Q: The target is a DNA helicase DnaB-like N-terminal domain-containing protein from Streptomyces.

Target sequence: MLAEADALAAVVDDIAARFPPRAGVLPRTAAPSPPVAPDYTEAVEEEQMLLATATANPADIESVRWLLPDDLTLPLHAGLWQCLTALARRREPVDPVTVLWEAQQRGLLDDGSEPGEVLHLLAEPTGSVEHWSERALQRSLLATADRTGRRIEAYAGDTANTPFQLVVGARRSLADIGAVRTRWQHATGTVPTPQPRPAPTTRAGPPTTTAAYTGRAARATR

Starting minibinder: EDRRRRERLRERRRDDRRKLDKQIDKLIDFLDKIDDKLADYPDDKDSRRELRELLAKLAKFFRKFAKEIRKFLRRYRRRRKREKDKKRR

Predicted complex (target, then binder):
């Protein structure tokens, strides 16, 4: 695996020196092939444990801000994670009732979920928020890597796709997994200190301190 | 005995995480190099064939990487299941 990656990088270096990119059109895929998730039951159970344990220990949510709602398998779970993080960020009380109230305000139950199901889901905290969050991120990395490989395989298998469409599709797929990998590095505490690149002086463009908008409003109300 | 067993399990988890982290780091370094190189491909006939061959290899690499992550997740699941079974007995 790792030796193949190094060999492939060397081939890319040789090819890329001869082939500048062009603006591209998105690639076509022959058909969507949804992945079969043999671990779906375990994922749902662990997400329930995450949500219940975070509800019981809301102070721990700050340490796992790198976990995003999209890392969770069920839309209800993703929405509840949003509720939990929003309540914690606002420093509002967090318990099963306040989470349910937030979910109702956001319309999460409009698709037929019953309030009692949410309360039951949040009733049995176990383990740690950090542990379940790491598990969810690991599953998200697996899903992203599997989806990326399937997408690239589908793009390459459709002969109607031009090389430029393939490059555009590959770049999107690389960006997707790079984003999850960056969060993985933060979660494990293994992020190397980036060597600062000197910012070119021309990059010191207009100041982003247009936050002066807030200054006008704040002064008016004091 | 139980303390020694817990220490061995923690050490295995740390070792498994280090192996996965190392694979992820190599993948990200590889992806960064590919992303930089894909920025510069021309559109001629010989270049198109070589690009398609490269992308086929990249797709195989992602499938192999996904299999390694799945193996890592399965090892954790088997250990957790054994621990739950022991607690019930």
């Amino acid at each position: 695996m790792l030796a193949e990656a190094d060999a492939l990088a060397a081939v890319v270096d040789d090819i890329a020196a001869r082939f500048p990119p062009r603006a591209g059109v998105l690639p076509r895929t022959a058909a969507p092939s949804p992945p079969v998730a043999p671990d779906y039951t375990e994922a749902v159970e662990e997400e329930q444990m995450l949500l219940a344990t975070a509800t019981a220990n809301p102070a721990d949510i700050e340490s796992v801000r790198w976990l995003l709602p999209d890392d969770l398998t069920l839309p209800l779970h993703a929405g509840l994670w949003q509720c939990l993080t929003a309540l914690a960020r606002r420093r509002e009380p967090v318990d099963p009732v306040t989470v349910l109230w937030e979910a109702q305000q956001r319309g999460l139950l409009d698709d037929g979920s019953e309030p009692g199901e949410v309360l039951h889901l949040l009733a049995e905290p176990t383990g740690s928020v950090e542990h379940w969050s790491e598990r969810a991120l690991q599953r998200s990395l697996l899903a992203t890597a599997d989806r990326t490989g399937r997408r690239i395989e589908a793009y390459a298998g459709d002969t109607a796709n031009t090389p430029f469409q393939l490059v555009v599709g590959a770049r999107r797929s690389l960006a997707d997994i790079g984003a999850v990998r960056t969060r993985w590095q933060h979660a494990t505490g293994t992020v190397p200190t980036p060597q600062p690149r000197p910012a070119p002086t021309t990059r010191a463009g207009p100041p982003t301190t247009t936050a002066a908008y807030t200054g006008r409003a704040a002064r008016a109300t004091r | 005995e139980d303390r020694r067993r817990r220490e061995r399990l923690r050490e295995r988890r740390r070792d498994d995480r280090r192996k996965l982290d190392k694979q992820i780091d190599k993948l990200i370094d590889f992806l960064d190099k590919i992303d930089d190189k894909l920025a510069d491909y021309p559109d001629d006939k010989d270049s198109r064939r070589e690009l398609r061959e490269l992308l086929a290899k990249l797709a195989k690499f992602f499938r192999k990487f996904a299999k390694e992550i799945r193996k890592f997740l399965r090892r954790y699941r088997r250990r957790r299941k054994r621990e739950k079974d022991k607690k019930r007995r």

A: Every structure and binding outcome here is a prediction, not a measurement.

Q: Round one is Pro42Asp + Phe62Ile in the binder. Where do they sit?

A: Pro42 is in a loop and Phe62 in helix 2, with unknown contacts because the starting binder has no reliable placement. Predicted affinity increases, and this design becomes the parent. Asp42 makes backbone hydrogen bonds with target Phe19 and Pro20, while Ile62 rests on target Ala145. Replacing proline frees a backbone NH, and isoleucine may fit more easily than a ring, but their effects cannot be separated.

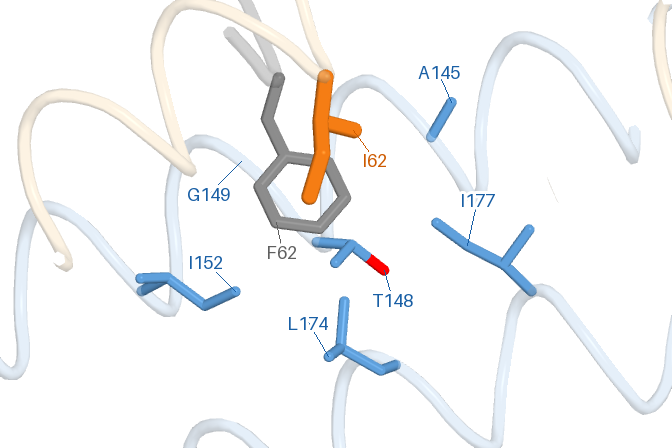
Phe62Ile near target Ala145, Thr148 and Ile152, with the old side chain gray, the new one orange and target residues blue. The close-ups each come from a single predicted structure, whose polar contacts are dashed; some don't hold up in repeat predictions, and the text doesn't count them.

Q: What about Ala39Gln + Ser47Lys + Arg52Pro?

A: Ala39 grazes the target, Ser47 touches its Phe19, and Arg52 hydrogen-bonds to its backbone at Ala156, Asp158 and Asn161. Computed binding goes down sharply, leaving no dependable pose. Proline cannot make those bonds and may distort helix 2, though the other mutations could contribute.

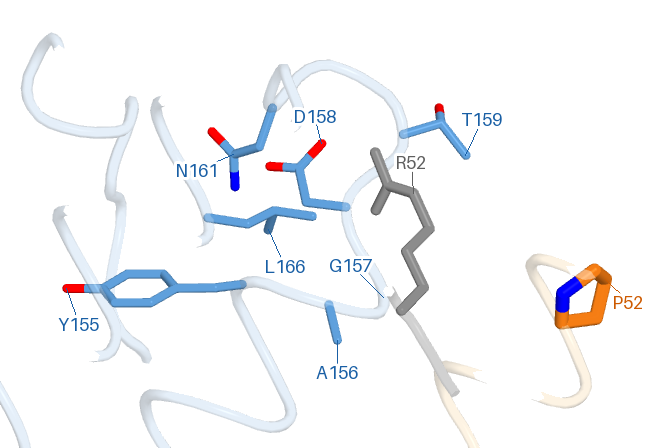
Arg52Pro overlaid on the parent's pose, near target Ala156, Asp158 and Asn161.

Q: And Asp21Ile, in helix 1?

A: Asp21 hydrogen-bonds to target Trp184. Predicted affinity is about unchanged, so the parent stays. Ile21 lies against target Trp184 and Thr188, perhaps trading the bond for packing of similar worth.

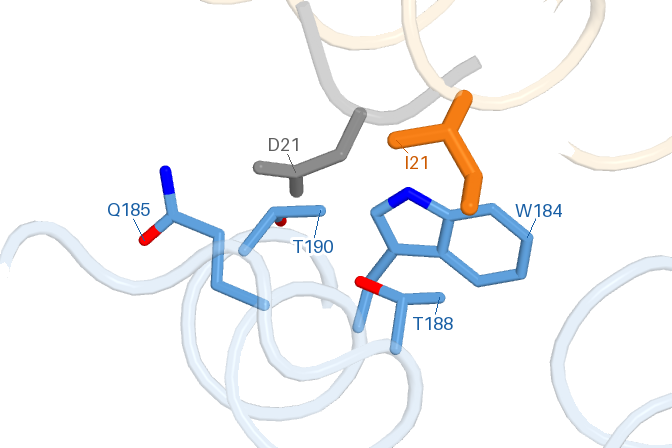
Asp21Ile beside target Trp184 and Thr188.

Q: How does Ala39Glu + Asp40Leu + Ser47Leu fare?

A: Ala39 and Asp40, ending helix 1, brush target Pro21, and loop residue Ser47 meets target Phe19. The set is computed to be strongly unfavorable. No trustworthy pose emerges, and those light contacts do not explain why.

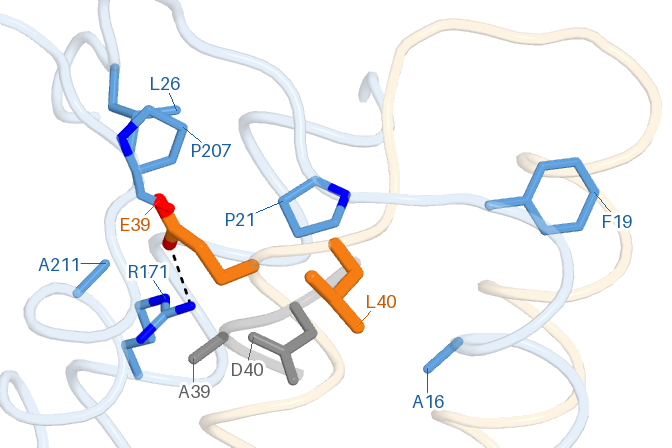
Ala39Glu + Asp40Leu near target Phe19, Pro21 and Arg171.

Q: What does Leu20Met + Ala66Leu do?

A: Leu20 in helix 1 contacts target Trp184, and Ala66 in helix 2 just reaches target Leu142 and Ala145. Predicted affinity decreases greatly, and the placement becomes uncertain. Leucine may crowd a spot suited to alanine, but neither mutation is tested alone.

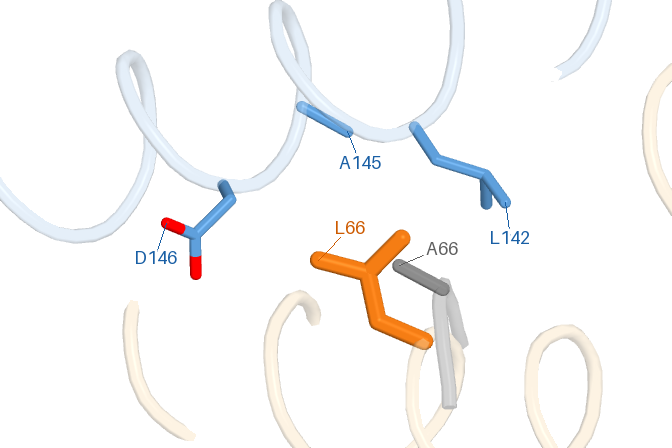
Ala66Leu near target Leu142, Ala145 and Asp146.

Q: And Leu51His?

A: Leu51, in helix 2, nestles among target Pro163, Leu166 and Val167. Computed binding goes down steeply, with no convincing pose. A polar ring probably suits this hydrophobic patch poorly.

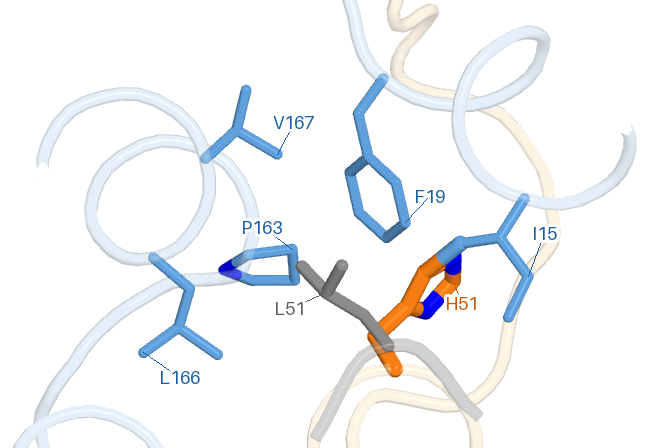
Leu51His beside target Pro163, Leu166 and Val167.

Q: Round seven is Ile28Phe + Leu73Arg + Arg77Thr. What happens?

A: Ile28 in helix 1 touches target Arg181. In helix 2, Leu73 skims target Gln138 and Leu142, and Arg77 has no consistent partner. Predicted affinity increases greatly, making this the parent.

The binder shifts, and Phe28 spans target Leu141, Ile177 and Arg181. Arg73 forms a salt bridge with target Glu42 and hydrogen-bonds to target Gln138 and the Arg135 backbone, despite nearby positive charges. Thr77 also hydrogen-bonds to target Arg135, and binder Arg70 gains a salt bridge with target Asp39. Broader packing and the new polar network plausibly both help, though no single mutation can be credited.

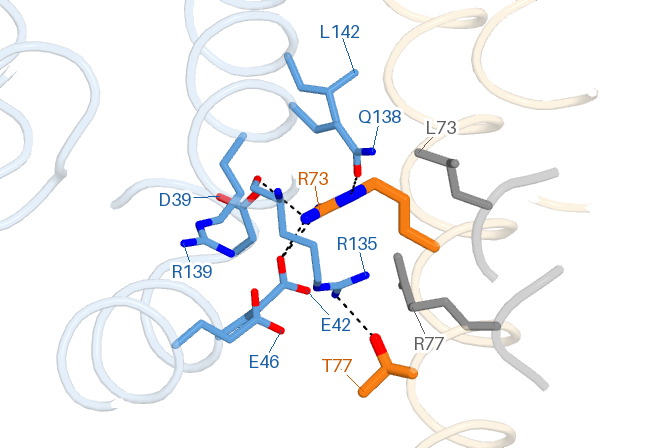
Leu73Arg + Arg77Thr near target Glu42, Arg135 and Gln138.

Q: What about Phe28Leu + Asp35Ala + Arg70Pro?

A: Phe28 has that broad packing, Asp35 pairs with target Arg171, and Arg70 with target Asp39 and Asp146. The combination is computed to be highly unfavorable, and the binder cannot be placed reliably. Reduced packing, lost salt bridges and a proline within helix 2 could each be responsible.

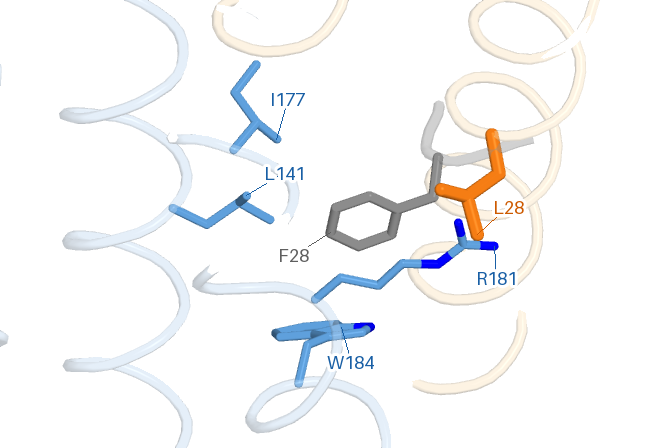
Phe28Leu overlaid on the parent's pose, near target Leu141, Ile177 and Arg181.

Q: And Leu38Phe + Leu51Tyr?

A: Leu38 in helix 1 leans on target Arg171, and Leu51 on target Pro163, Leu166 and Val167. Computed binding goes down markedly. In a shifted pose, Phe38 meets target Val167, while Tyr51 keeps only Pro163. Together with Leu51His, this suggests that polar rings fit position 51 badly, although Phe38 may share the blame.

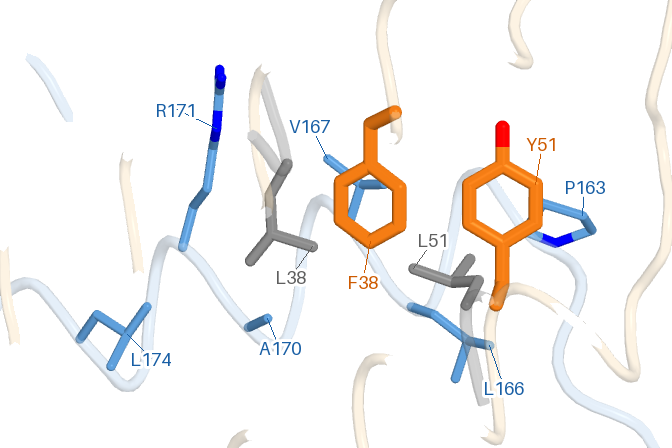
Leu38Phe + Leu51Tyr near target Pro163, Val167 and Arg171.

Q: How about Tyr76Phe?

A: Tyr76, in helix 2, rests against target His131. Computed binding holds about level, and the mutation is not kept. Phe76 has no lasting contact, but binder Arg13 and Arg17 now reach target His131 and Glu134, respectively, which may compensate.

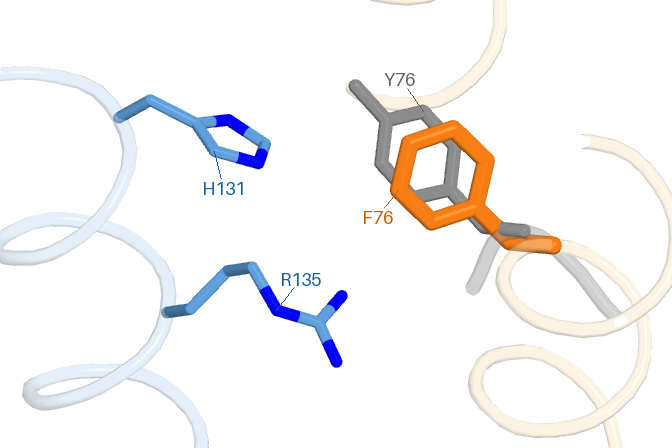
Tyr76Phe near target His131 and Arg135.

Q: What comes of Ile24Val + Phe28Pro + Leu55Val?

A: Ile24 touches target Leu141 and Trp184, beside binder Phe28, while Leu55 in helix 2 covers target Ile152, Leu166 and Ala170. Predicted affinity decreases sharply. The binder moves, leaving Val24 on target Arg181, Pro28 without a steady partner and Val55 in only faint contact. Smaller side chains probably underfill the interface, and proline may bend helix 1.

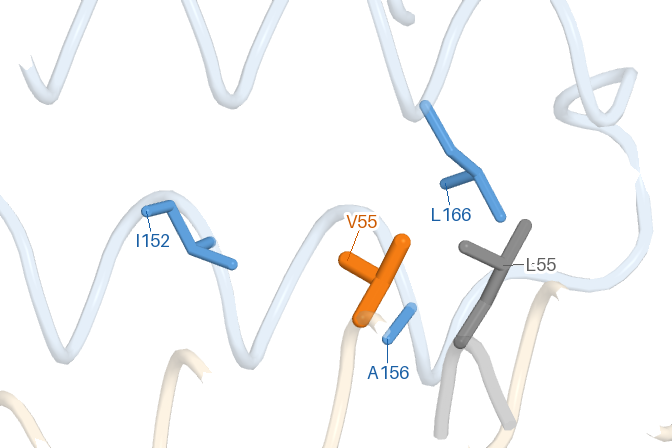
Leu55Val near target Ile152, Ala156 and Leu166, with the parent overlaid on the variant's pose.

Q: And Asp25Ile + Asp35Glu + Arg73Gln?

A: Asp25 in helix 1 has no regular partner, whereas Asp35 and Arg73 pair with target Arg171 and Glu42. These mutations are computed to be very unfavorable. The pose changes, Ile25 finds no stable contact, and Glu35 and Gln73 hardly reach the target. Losing both salt bridges is a likely cause.

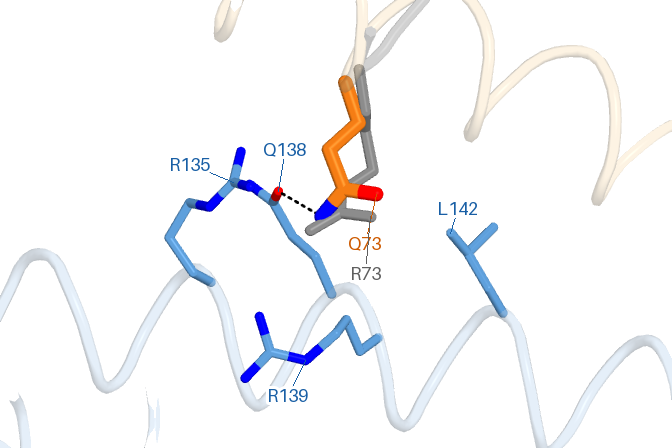
Arg73Gln near target Arg135, Gln138 and Arg139, with the parent overlaid on the variant's pose.

Q: Round thirteen is Leu31Trp. What is there?

A: Leu31, in helix 1, sits against target Leu174 and Ile177. Computed binding goes down a long way. Tryptophan keeps both partners, but the binder shifts, separating its Leu55 from target Ala170 and its Arg70 from target Pro38 and Asp39. The bulky ring seems to fit only at the expense of distant contacts.

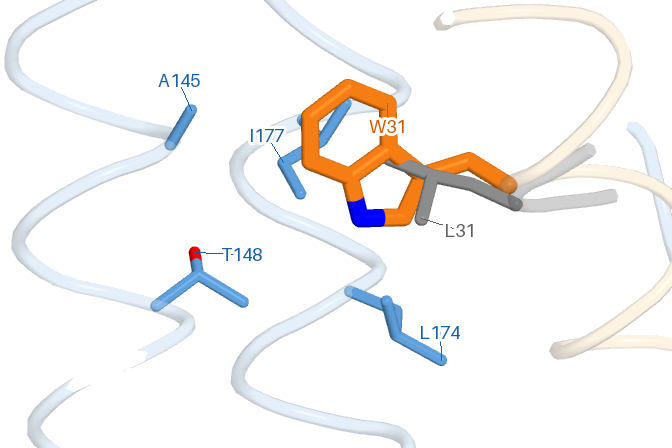
Leu31Trp near target Leu174 and Ile177, with the parent overlaid on the variant's pose.

Q: What about Tyr41Leu + Arg52Asn + Lys84Arg?

A: Loop residue Tyr41 covers target Pro163 and Val167, Arg52 bonds to the target backbone, and Lys84 in helix 2 grazes target Thr126. Predicted affinity decreases substantially. In the altered pose, Leu41 and Arg84 lack steady contacts, and Asn52 only brushes target Ala156 and Leu166. Asparagine is probably too short to replace arginine, and losing the tyrosine's packing may add to the cost.

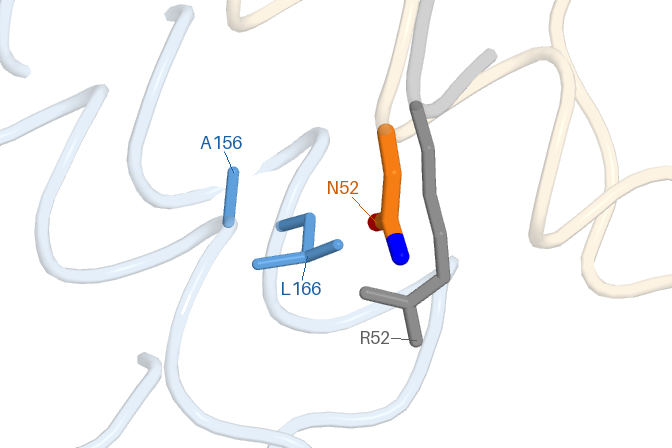
Arg52Asn near target Ala156 and Leu166, with the parent overlaid on the variant's pose.

Q: And Asp35Glu alone?

A: Asp35, in helix 1, forms a salt bridge with target Arg171. The mutation is computed to be strongly unfavorable. Glu35 keeps the bridge, yet the pose shifts, and binder Leu51 and Leu55 lose target Val167 and Ala170, respectively. The charge is the same, so the extra methylene presumably disturbs how the helices sit.

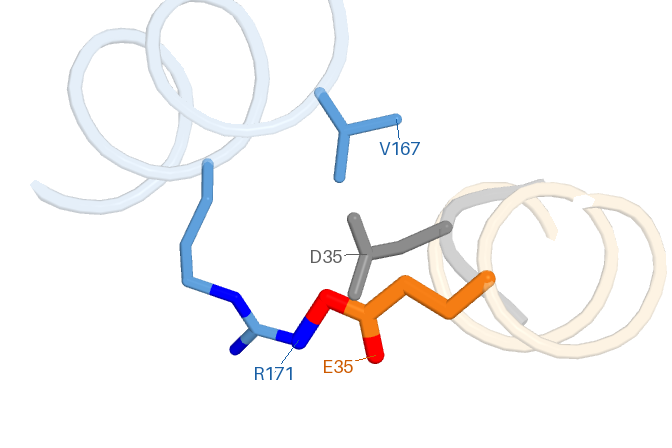
Asp35Glu near target Val167 and Arg171, with the parent overlaid on the variant's pose.

Q: How does Phe28Asp + Leu55Trp fare?

A: Phe28 in helix 1 lies across target Leu141, Ile177 and Arg181, and Leu55 in helix 2 contacts target Ile152, Leu166 and Ala170. Computed binding goes down steeply, and no reliable placement remains. Aspartate puts a charge beside hydrophobic residues, and tryptophan may be too bulky for position 55, so either could account for the loss.

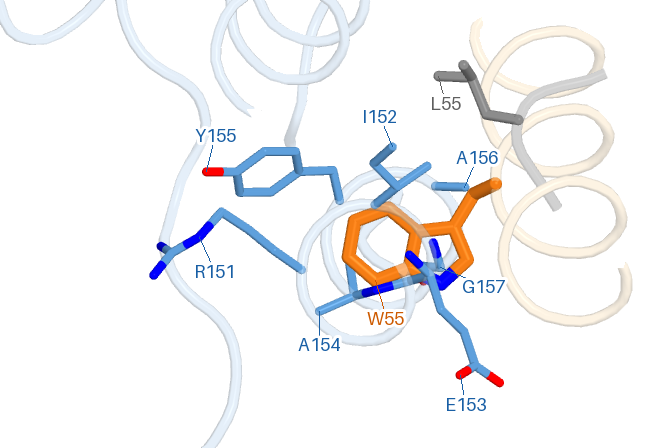
Leu55Trp overlaid on the parent's pose, near target Ile152, Tyr155 and Ala156.

Q: What does Asp21Ile do in the current parent?

A: Here Asp21 lies against target Trp184 and Thr188 without its earlier hydrogen bond. Predicted affinity increases, and the mutation is kept. Ile21 retains both partners, binder Asp25 gains a hydrogen bond to target Trp184, and binder Arg17 settles against target Glu134. Unlike in round three, isoleucine sacrifices no hydrogen bond, which may be why its nonpolar surface now pays off.

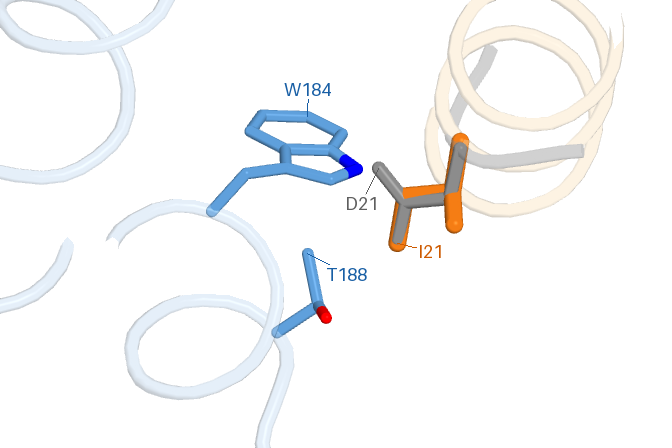
Asp21Ile beside target Trp184 and Thr188.

Q: Which design is best overall?

A: It carries Asp21Ile + Ile28Phe + Pro42Asp + Phe62Ile + Leu73Arg + Arg77Thr, with a confidently modelled interface and predicted affinity far above the start.

Final sequence: EDRRRRERLRERRRDDRRKLIKQIDKLFDFLDKIDDKLADYDDDKDSRRELRELLAKLAKFIRKFAKEIRKFRRRYTRRRKREKDKKRR

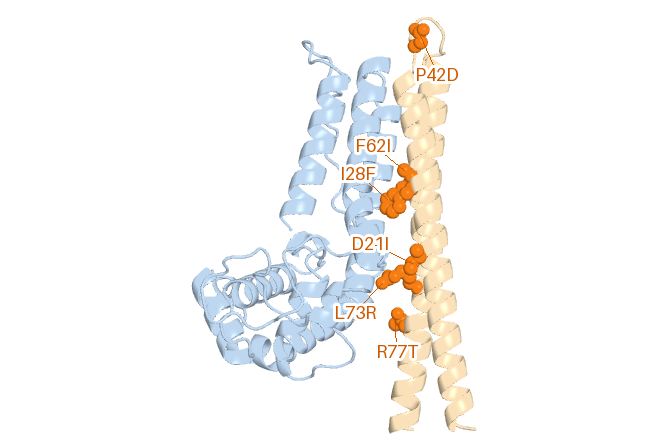
The whole final complex, with the target pale blue, the binder pale orange and side chains that differ from the start as orange spheres.

Q: What does this target want from a binder?

A: The predictions favor two helices with closely fitted hydrophobic side chains. Binder Ile21, Ile24 and Phe28 gather around target Trp184, Leu31 meets target Leu174 and Ile177, and Ile62 meets target Ala145. Binder Tyr41, Leu51 and Leu55 cover the patch around target Pro163, Leu166 and Val167.

They also favor polar residues with suitable charge and reach: a short Asp35 for target Arg171, Arg52 for the target backbone near Asp158, Arg70 for target Asp39 and Asp146, and Arg73 with Thr77 for target Glu42 and Arg135.

Single mutations argue against tryptophan at binder position 31, glutamate at 35 and histidine at 51. Less directly, combined mutations argue against prolines in the helices, smaller hydrophobic contacts and lost salt bridges.